Redesigning an antibody interface with Tax1-binding protein 3

Our target was human Tax1-binding protein 3: SYIPGQPVTAVVQRVEIHKLRQGENLILGFSIGGGIDQDPSQNPFSEDKTDKGIYVTRVSEGGPAEIAGLQIGDKIMQVNGWDMTMVTHDQARKRLTKRSEEVVRLLVTRQSLQKAVQQSMLS

We began with this antibody Fv: VH: QITLKESGPTLVKPTQTLTLTCTFSGFSLSTFGVAVSWIRQPPGKALEWLASIDTAGWKDNNPSLKSRLTVTKDTSKNQVVLTMTNMDPVDTATYYCARNVYKRAGGPIIDVWGQGTLVTVSS VL: DIQMTQSPSSLSTSVGDRVTITCRASQGIDDHLAWYQQKPGKAPKLLIYAASSLESGVASRFSGSGSGTDFTFTISSLQPEDVATYFCQQYDEKPYTFGQGTKLEIK

Backbone model:
């Protein structure tokens, strides 16, 4: 039911991840790509090949990120209020892995294929 | 004009519970990107961050004191309350409440402090 | 916890002199450092955030520099009203931690 050429709208989502404590480690259950120091053309989830944002590359099955509703391809806009749109890859990783922060709140944008599909089904 | 004022007992006996109220004006904890923190300063020692609570009710505590601290808010009264159990003479300090704001790229900055209240713990 | 080591603990100098205070973090904190001024009997006042950004309404004689672990706070030309205790604070990682402070006096 996808119709080529229709715009895909970005949807803002708030995701609250409760990290899993294993000894001294706090486990998130996802991986990131991107950053202002990375080649933006390597982002397989964005049509804008100049987008240097931080995006989700993997979500571990059964892990904290999956439970919280994070999805592969989500673009991370904020972590606990901190801006992620103009940071290096390492800066983003460090923000997500602070040992003192057992819960992280993500502001993400997500492509709404379902909205585009719904509109094409009505036509 | 933004102000914060600490109120509560100035003398507490060992083992008792301290309850301090921060009453603020000129801003609301319904405003996005704002939090209130509690910080203390023992005589002759460095300032120590204790706890924070934000607009969404998100709470953070200093891990070294986590079991002794509770922070709550009453949005209708523009108040934040700190509760600290099992007081000891080493907890004698000036206690401050303060406003945090998230500045872009700058994170949670303490931009306005209350005047502080001295709490003495002695038998 | 990130330890903040501030130097010197006290400083006495003359009006018009350049004042330099340093702050060292026990681990990298990028530029996530603030400087505060506290006059006797008064609430602390934010001067500088993000290591080098001047807070609105703060005099331009105050400045900050540094990133990573080593930070410097400077008063370009000391004024009589600058008598205070100055302290740094990291906000990179909880718990947020403060330097011990520098008491600044005029000869």
């Amino acid at each position: 039911s996808y119709i080529p050429g229709q715009p895909v709208t970005a949807v803002v989502q708030r995701v609250e991840i409760h990290k899993l404590r294993q000894g001294e480690n706090l486990i998130l259950g996802f991986s990131i790509g991107g950053g202002i120091d990375q080649d933006p053309s390597q982002n397989p989830f964005s049509e804008d090949k100049t987008d240097k944002g931080i995006y989700v590359t993997r979500v571990s099955e059964g892990g904290p990120a999956e439970i919280a509703g994070l999805q592969i391809g989500d673009k991370i806009m904020q972590v606990n209020g901190w801006d992620m749109t103009m940071v290096t890859h390492d800066q983003a990783r460090k923000r997500l892995t602070k040992r003192s922060e057992e819960v992280v709140r993500l502001l993400v944008t997500r492509q709404s294929l379902q909205k585009a599909v719904q509109q094409s089904m009505l036509s | 004009q933004i102000t914060l004022k600490e109120s509560g007992p100035t003398l507490v006996k060992p083992t008792q519970t301290l309850t301090l109220t921060c009453t603020f004006s000129g801003f609301s904890l319904s405003t996005f990107g704002v939090a209130v923190s509690w910080i203390r300063q023992p005589p002759g020692k460095a300032l120590e961050w204790l706890a924070s609570i934000d607009t969404a009710g998100w709470k953070d505590n200093n891990p070294s004191l986590k079991s002794r601290l509770t922070v709550t808010k009453d949005t209708s009264k523009n108040q934040v309350v700190l509760t600290m159990t099992n007081m000891d003479p080493v907890d004698t300090a000036t206690y401050y409440c303060a406003r945090n704001v998230y500045k872009r790229a700058g994170g949670p900055i303490i931009d306005v402090w209350g005047q502080g209240t001295l709490v003495t713990v002695s038998s | 916890d990130i330890q903040m080591t501030q130097s010197p603990s006290s400083l006495s100098t003359s009006v018009g002199d350049r004042v330099t205070i340093t702050c060292r973090a026990s681990q990298g904190i990028d530029d996530h450092l603030a400087w505060y001024q506290q006059k006797p009997g008064k609430a602390p006042k934010l001067l500088i955030y993000a290591a080098s950004s001047l807070e609105s309404g703060v005099a331009s004689r105050f400045s900050g520099s540094g990133s990573g672990t080593d930070f410097t706070f400077t008063i370009s030309s000391l004024q009589p009203e600058d008598v205070a205790t100055y302290f740094c604070q990291q906000y990179d990682e909880k718990p947020y931690t403060f330097g011990q402070g520098t008491k600044l006096e005029i000869k």

Antibody residues carry H: or L: for the heavy or light chain, target residues have no prefix, and numbering is sequential along each chain. Every structure and binding effect here was computed rather than measured, and could be mistaken.

The starting site centred on W82, in a target loop, against which H:P108, L:H32 and L:Y91 all packed. H:Y102 rested on neighbouring G81, and H:W58 lay against R105 on a strand. L:D92 formed salt bridges with R95, on a helix, and with K98.

Each mutant was compared with its parent, the best design up to that point.

In our computational screen, H:G57D with H:R104K and H:A105G was predicted to strengthen binding. None of these positions, the first in CDR-H2 and the others in CDR-H3, touched the target steadily before or after, so the contacts did not explain the gain. All three replacements were carried forward.

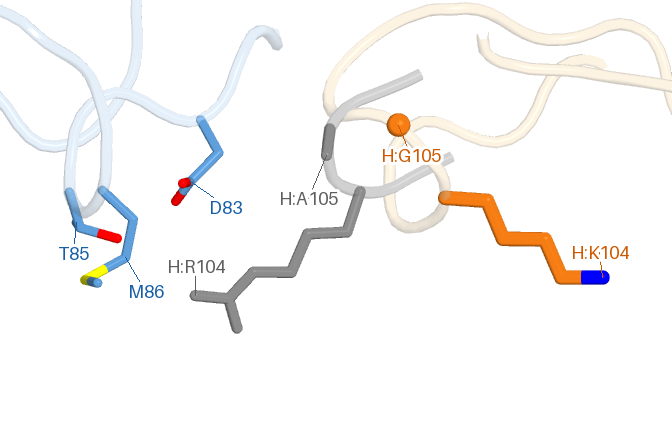
H:R104K and H:A105G near D83, T85 and M86, with old side chains gray, new ones orange and target residues blue. These views use one predicted model apiece and draw its polar contacts as dashes; only those that persist from model to model count as bonds in the text.

Now, when it came to H:F32Y with H:G107N, predicted binding got far worse. In the parent, H:F32 of CDR-H1 lay against R14, and H:G107 of CDR-H3 grazed W82. The mutant could not be placed reliably on the target, leaving no new contacts to interpret, and we kept the parent.

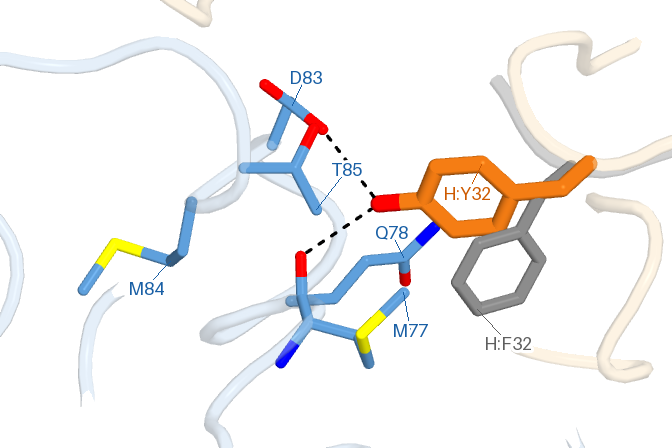
H:F32Y near M77, Q78 and D83, with the parent laid onto the mutant's pose.

With H:W58V and L:Y91V, binding was expected to fall far below the parent's. H:W58 in CDR-H2 had covered V103 and R105, and L:Y91 in CDR-L3 had met W82. Valine probably could not fill the space of an aromatic ring at one or both sites, though no trustworthy pose emerged. Neither replacement was kept.

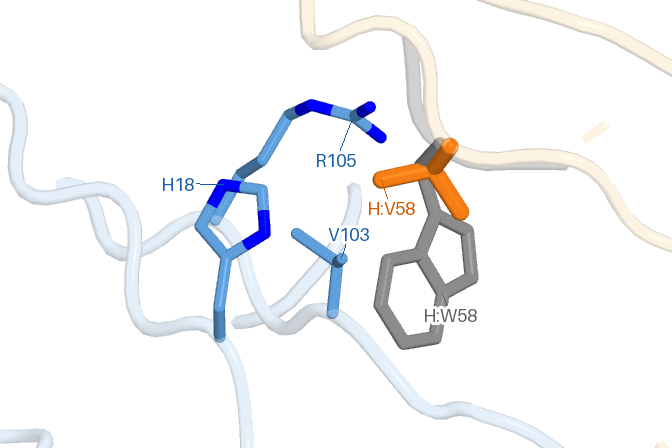
H:W58V near H18, V103 and R105 of the target, with the parent superimposed on the new pose.

The call for H:F32Y with H:W58F was that predicted binding was about flat. H:Y32 still lay against R14 and added a hydrogen bond to it, while H:F58 held R105 but lost V103. The parent stayed. Tyrosine seemed tolerable at H:32, which cast suspicion on H:G107N for the earlier loss.

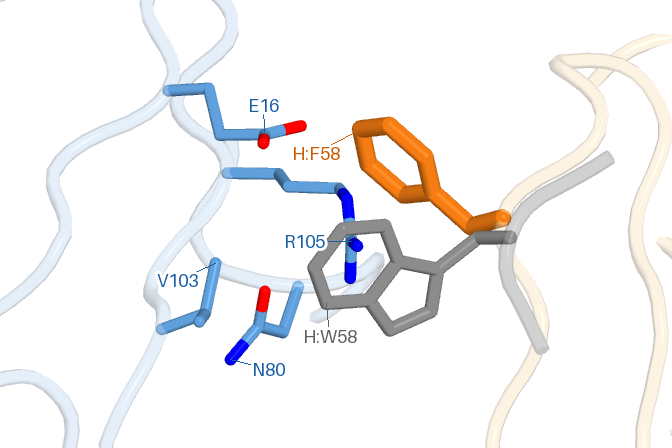
H:W58F beside E16, N80, V103 and R105.

Under H:K104R and H:G107A, modelled binding was roughly preserved. Neither residue at H:104 made steady contact, while alanine packed against W82, which glycine had only brushed. The pose shifted, giving H:D60 a salt bridge to R105 and costing L:D92 its bridge to R95. Gains and losses may have cancelled, and the parent stood.

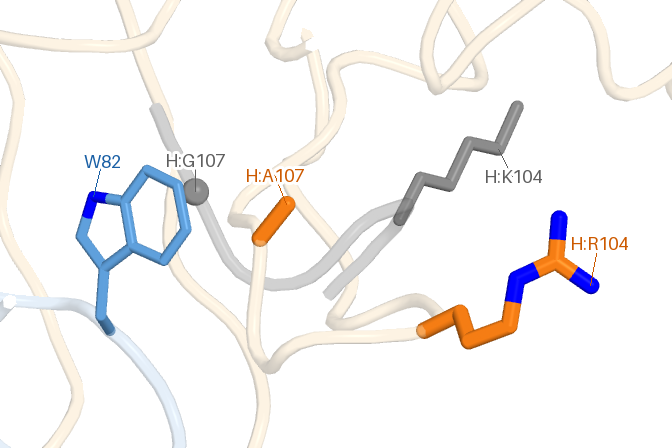
H:G107A and H:K104R, shown with W82.

The model suggested that H:G105P with H:G107A left affinity lower than before. Alanine again met W82, and proline grazed D83 where glycine had made no steady contact. L:E93 let go of K98 and S100. Since the alanine had just been tolerated, proline was the likelier culprit, perhaps by restricting the CDR-H3 backbone. Both were dropped.

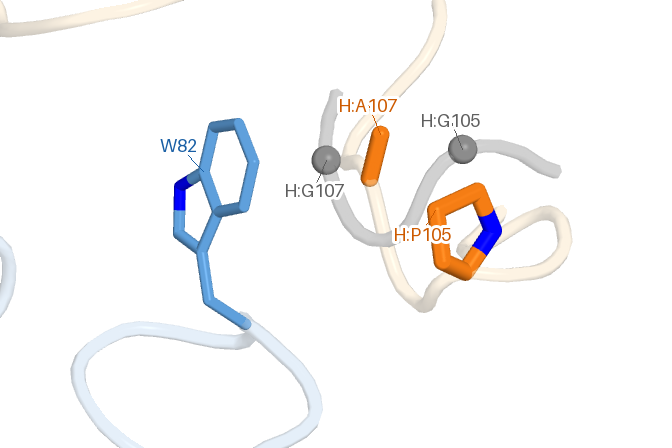
H:G107A and H:G105P, shown with W82.

In our screen, L:D30Q with L:H32Y, both in CDR-L1, was predicted to weaken binding. Tyrosine sat against W82 as histidine had. But L:D30 had formed a salt bridge with the target's K94, and neutral glutamine only skimmed that lysine and Q91. The lost charge pair may have mattered, and the parent remained.

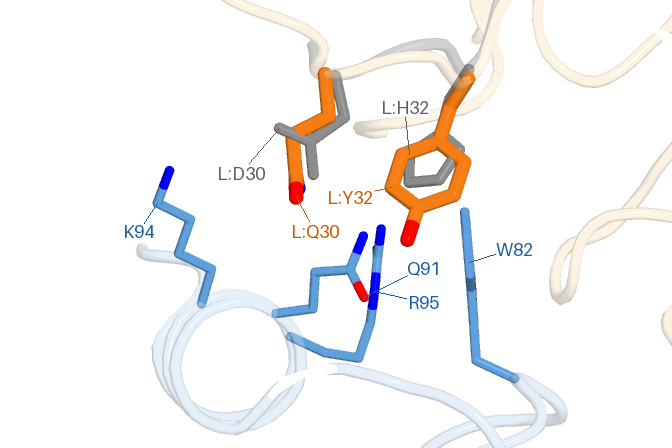
L:H32Y and L:D30Q with the target's W82, Q91, K94 and R95.

When it came to H:D60Y with H:N100L, predicted binding got far better. In CDR-H2, H:D60 had lacked a steady partner, whereas tyrosine lay against R105, and an aromatic ring suits arginine's flat, charged end. The pose shifted, bringing H:F32 onto V12 and H:A56 onto L107, with a backbone hydrogen bond from H:A56 to R14. H:100 in CDR-H3 made no steady contact either way, but leucine could have helped indirectly. This mutant became the parent.

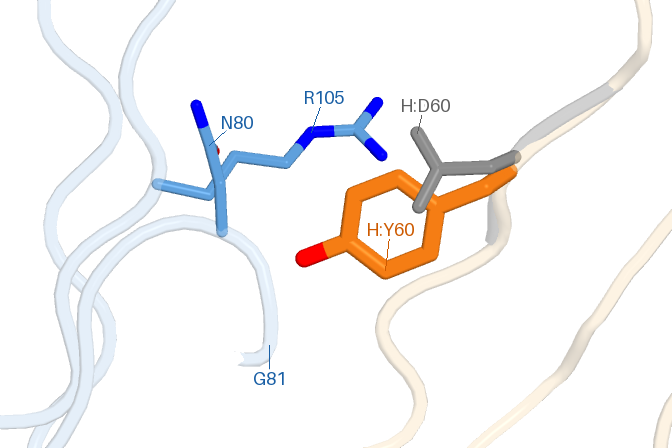
H:D60Y near N80, G81 and R105, with the preceding parent laid onto the new pose.

Once H:K104G and L:K94R were introduced, binding was expected to decrease. In the new parent, H:K104 rested on M86, a contact that glycine gave up. Arginine at L:94 in CDR-L3 kept lysine's hydrogen bond to the N80 backbone, so the missing H:104 side chain seemed the likelier cause. We kept the parent.

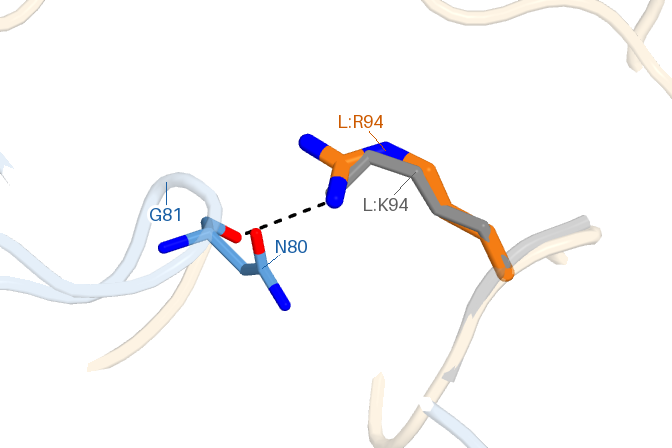
L:K94R beside N80 and G81.

For H:Y60S, H:Y102R and H:K104R together, the computed call was binding sharply down. Serine lost R105, and H:R104 only brushed D83 and M86. H:R102 kept tyrosine's packing with Q78 and G81 and added hydrogen bonds to them, yet H:A56 lost R14 and L107. The new bonds apparently could not offset a looser hold on the strands, and nothing was retained.

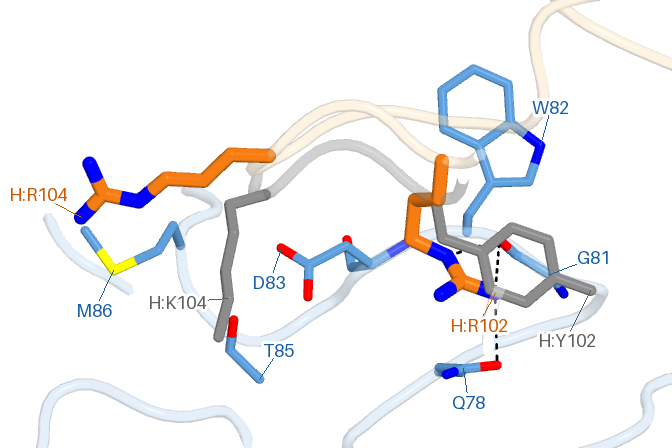
H:Y102R and H:K104R with Q78, G81, D83 and M86.

Modelled binding under H:F32Y, H:Y60S and H:K104G was severely impaired. Serine again gave up R105, and glycine gave up M86. The pose moved, with H:32 trading V12 and L107 for R14 and H:A56 losing its hold. This looked like an undoing of the parent's fit along the strands, and the mutant was set aside.

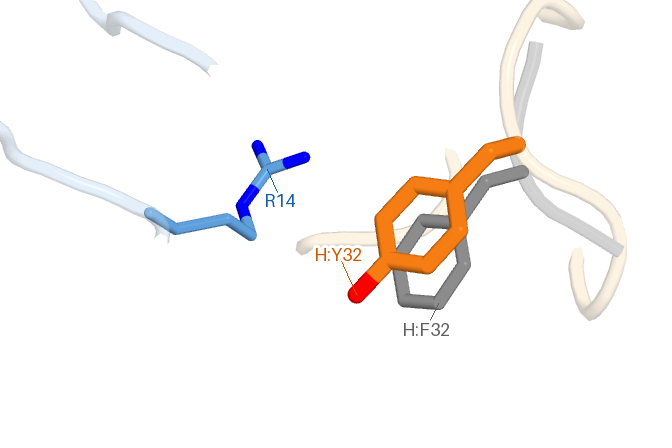
H:F32Y beside R14, with the parent superimposed on the new pose.

The model suggested that H:W58Y, H:G107F and L:D92E left affinity far lower. H:W58 had spanned R14, V15, E16 and R105, H:G107 had sat close to G81 and W82, and L:D92 had bridged to R95 and K98. Phenylalanine might have crowded the target loop, or the longer glutamate misplaced its charge, but without a dependable pose these were guesses. The parent stayed.

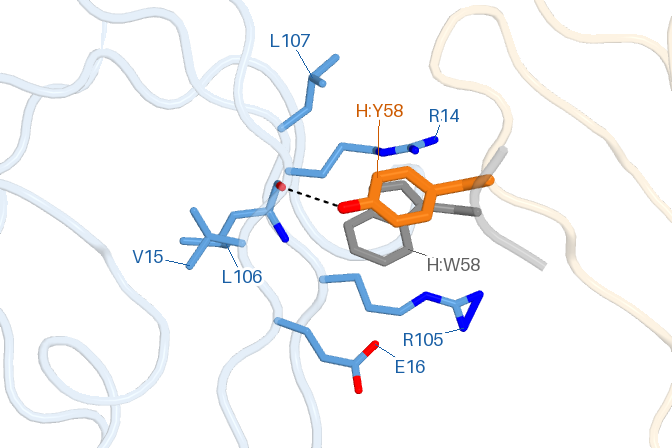
H:W58Y with R14, V15, E16, R105, L106 and L107.

In the screen, H:F32W with H:K104R and L:K94H was predicted to leave binding about unchanged. Tryptophan kept V12 and L107 and reached Y2 and V8 near the target's N-terminus, while arginine kept M86 and added P4 and T85. Histidine lost the hydrogen bond to N80, and H:A56 lost its bond to R14. The wider footprint brought no clear benefit and was not carried forward.

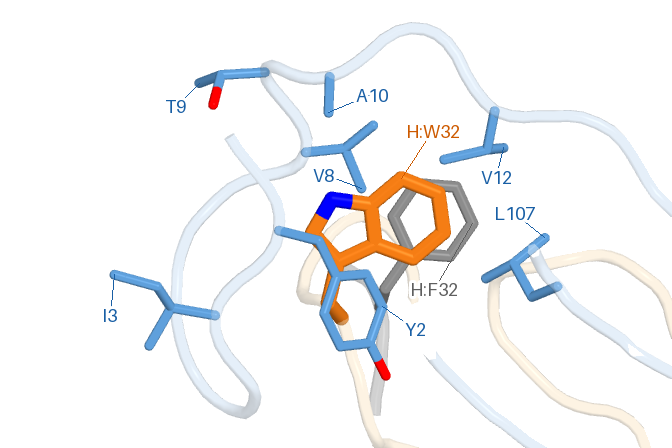
H:F32W among Y2, V8, V12 and L107.

Now, with H:Y60S and H:P108L, predicted binding got much worse. Serine left R105, and leucine in CDR-H3 met G81 where proline had met W82, as the pose shifted. We kept the parent. Every mutant carrying H:Y60S had fared badly, which argued for the tyrosine, although serine was never tested alone.

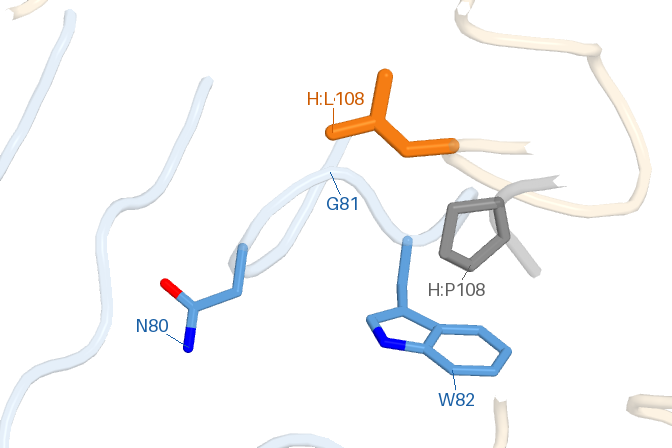
H:P108L beside N80, G81 and W82.

With H:K104R and H:G105A in place, binding was expected to decrease relative to the parent. Arginine kept M86 and reached P4. Alanine only grazed M86 and V87, and the backbone hydrogen bonds from H:G105 and H:G106 to D83 disappeared. Glycine at H:105 may have allowed a loop shape that alanine and proline disfavoured, and the parent stood.

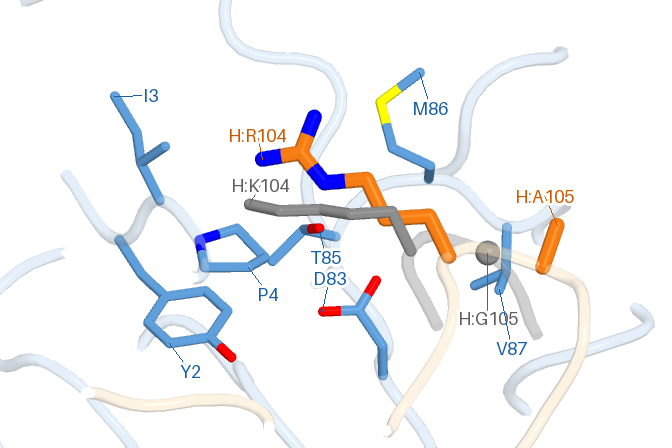
H:K104R and H:G105A near P4, D83, M86 and V87.

The call for H:K104R, H:G107P and H:P108L was predicted binding steeply down. Arginine lost M86, and although the new proline packed against W82, leucine at H:108 again traded W82 for G81. H:Y102 also lost its packing with Q78 and G81. A proline one position earlier seemed no substitute for H:P108, and all three were discarded.

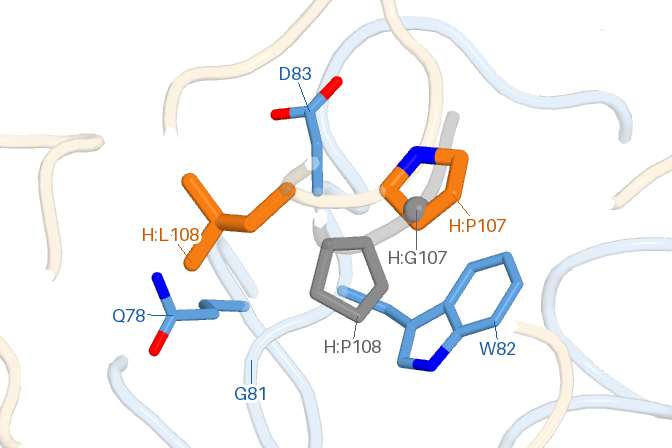
H:P108L and H:G107P with Q78, G81, W82 and D83.

Under H:W58Y and H:G106V, computed binding was improved. Tyrosine kept tryptophan's packing with R14 and R105, added L106, and hydrogen bonded to the backbones of V15 and L106, plausibly through its hydroxyl. Valine only brushed W82, and H:105 and H:106 lost their backbone bonds to D83, while H:K104 gained packing there. This became the parent, suggesting that H:W58Y had not been the problem when combined with H:G107F and L:D92E.

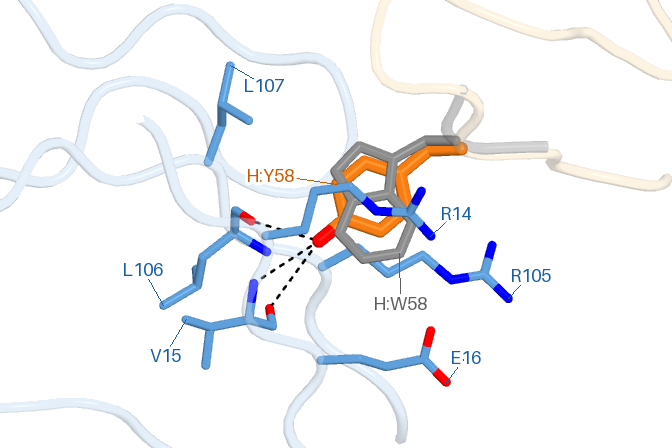
H:W58Y with the strand residues R14, V15, R105 and L106.

The model suggested that H:Y58W with H:K104R left affinity far lower than before. Arginine kept lysine's contacts with D83 and M86, including the salt bridge to D83. Tryptophan still lay on the strands but lost the hydrogen bonds to V15 and L106, and H:F32 came away from V12 and L107. That pointed to the value of tyrosine, without isolating it, and the parent remained.

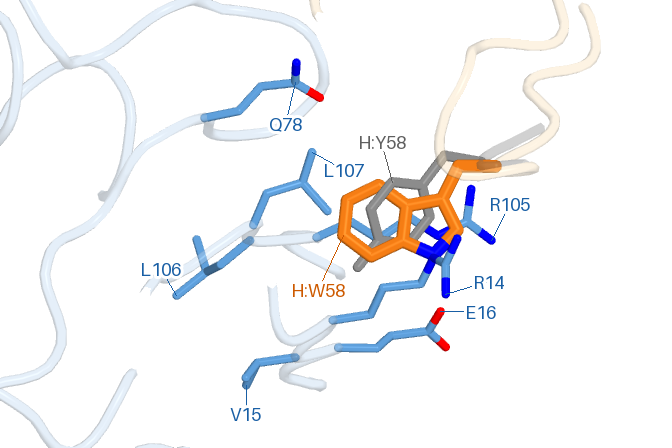
H:Y58W with R14, V15, R105, L106 and L107.

The best design overall carried H:G57D, H:W58Y, H:D60Y, H:N100L, H:R104K, H:A105G and H:G106V, with the light chain unchanged. It was predicted to bind far better than the starting antibody, through a confidently modelled interface.

Its sequence was: VH: QITLKESGPTLVKPTQTLTLTCTFSGFSLSTFGVAVSWIRQPPGKALEWLASIDTADYKYNNPSLKSRLTVTKDTSKNQVVLTMTNMDPVDTATYYCARLVYKKGVGPIIDVWGQGTLVTVSS VL: DIQMTQSPSSLSTSVGDRVTITCRASQGIDDHLAWYQQKPGKAPKLLIYAASSLESGVASRFSGSGSGTDFTFTISSLQPEDVATYFCQQYDEKPYTFGQGTKLEIK

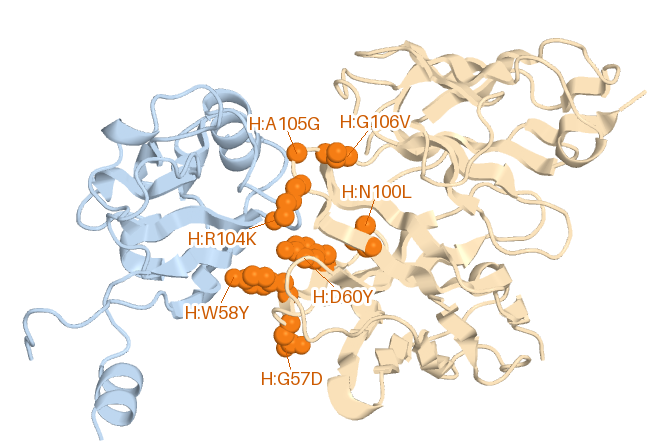
The whole final complex, with the target pale blue, the antibody pale orange and side chains that differ from the start as orange spheres.

So what did this target want? Along its strands, the predictions favoured aromatic side chains: tyrosine at H:58 to pack against R14 and R105 and bond to the nearby backbone, tyrosine at H:60 against R105, and a ring at H:32 over V12 and L107. Around W82 they favoured keeping H:P108, L:H32 and L:Y91, with H:Y102 on Q78 and G81. They also favoured complementary charges, with H:K104 beside D83 and M86, and acidic L:D92 and L:E93 facing the patch formed by R95 and K98.

The predictions argued against small side chains at H:58, H:60 or L:91, glycine at H:104, alanine or proline at H:105, residues larger than alanine at H:107, and leucine at H:108. Those warnings were inferences, since replacements always came in groups. Overall, a close fit on the strands and around W82 seemed to count for more than a larger footprint.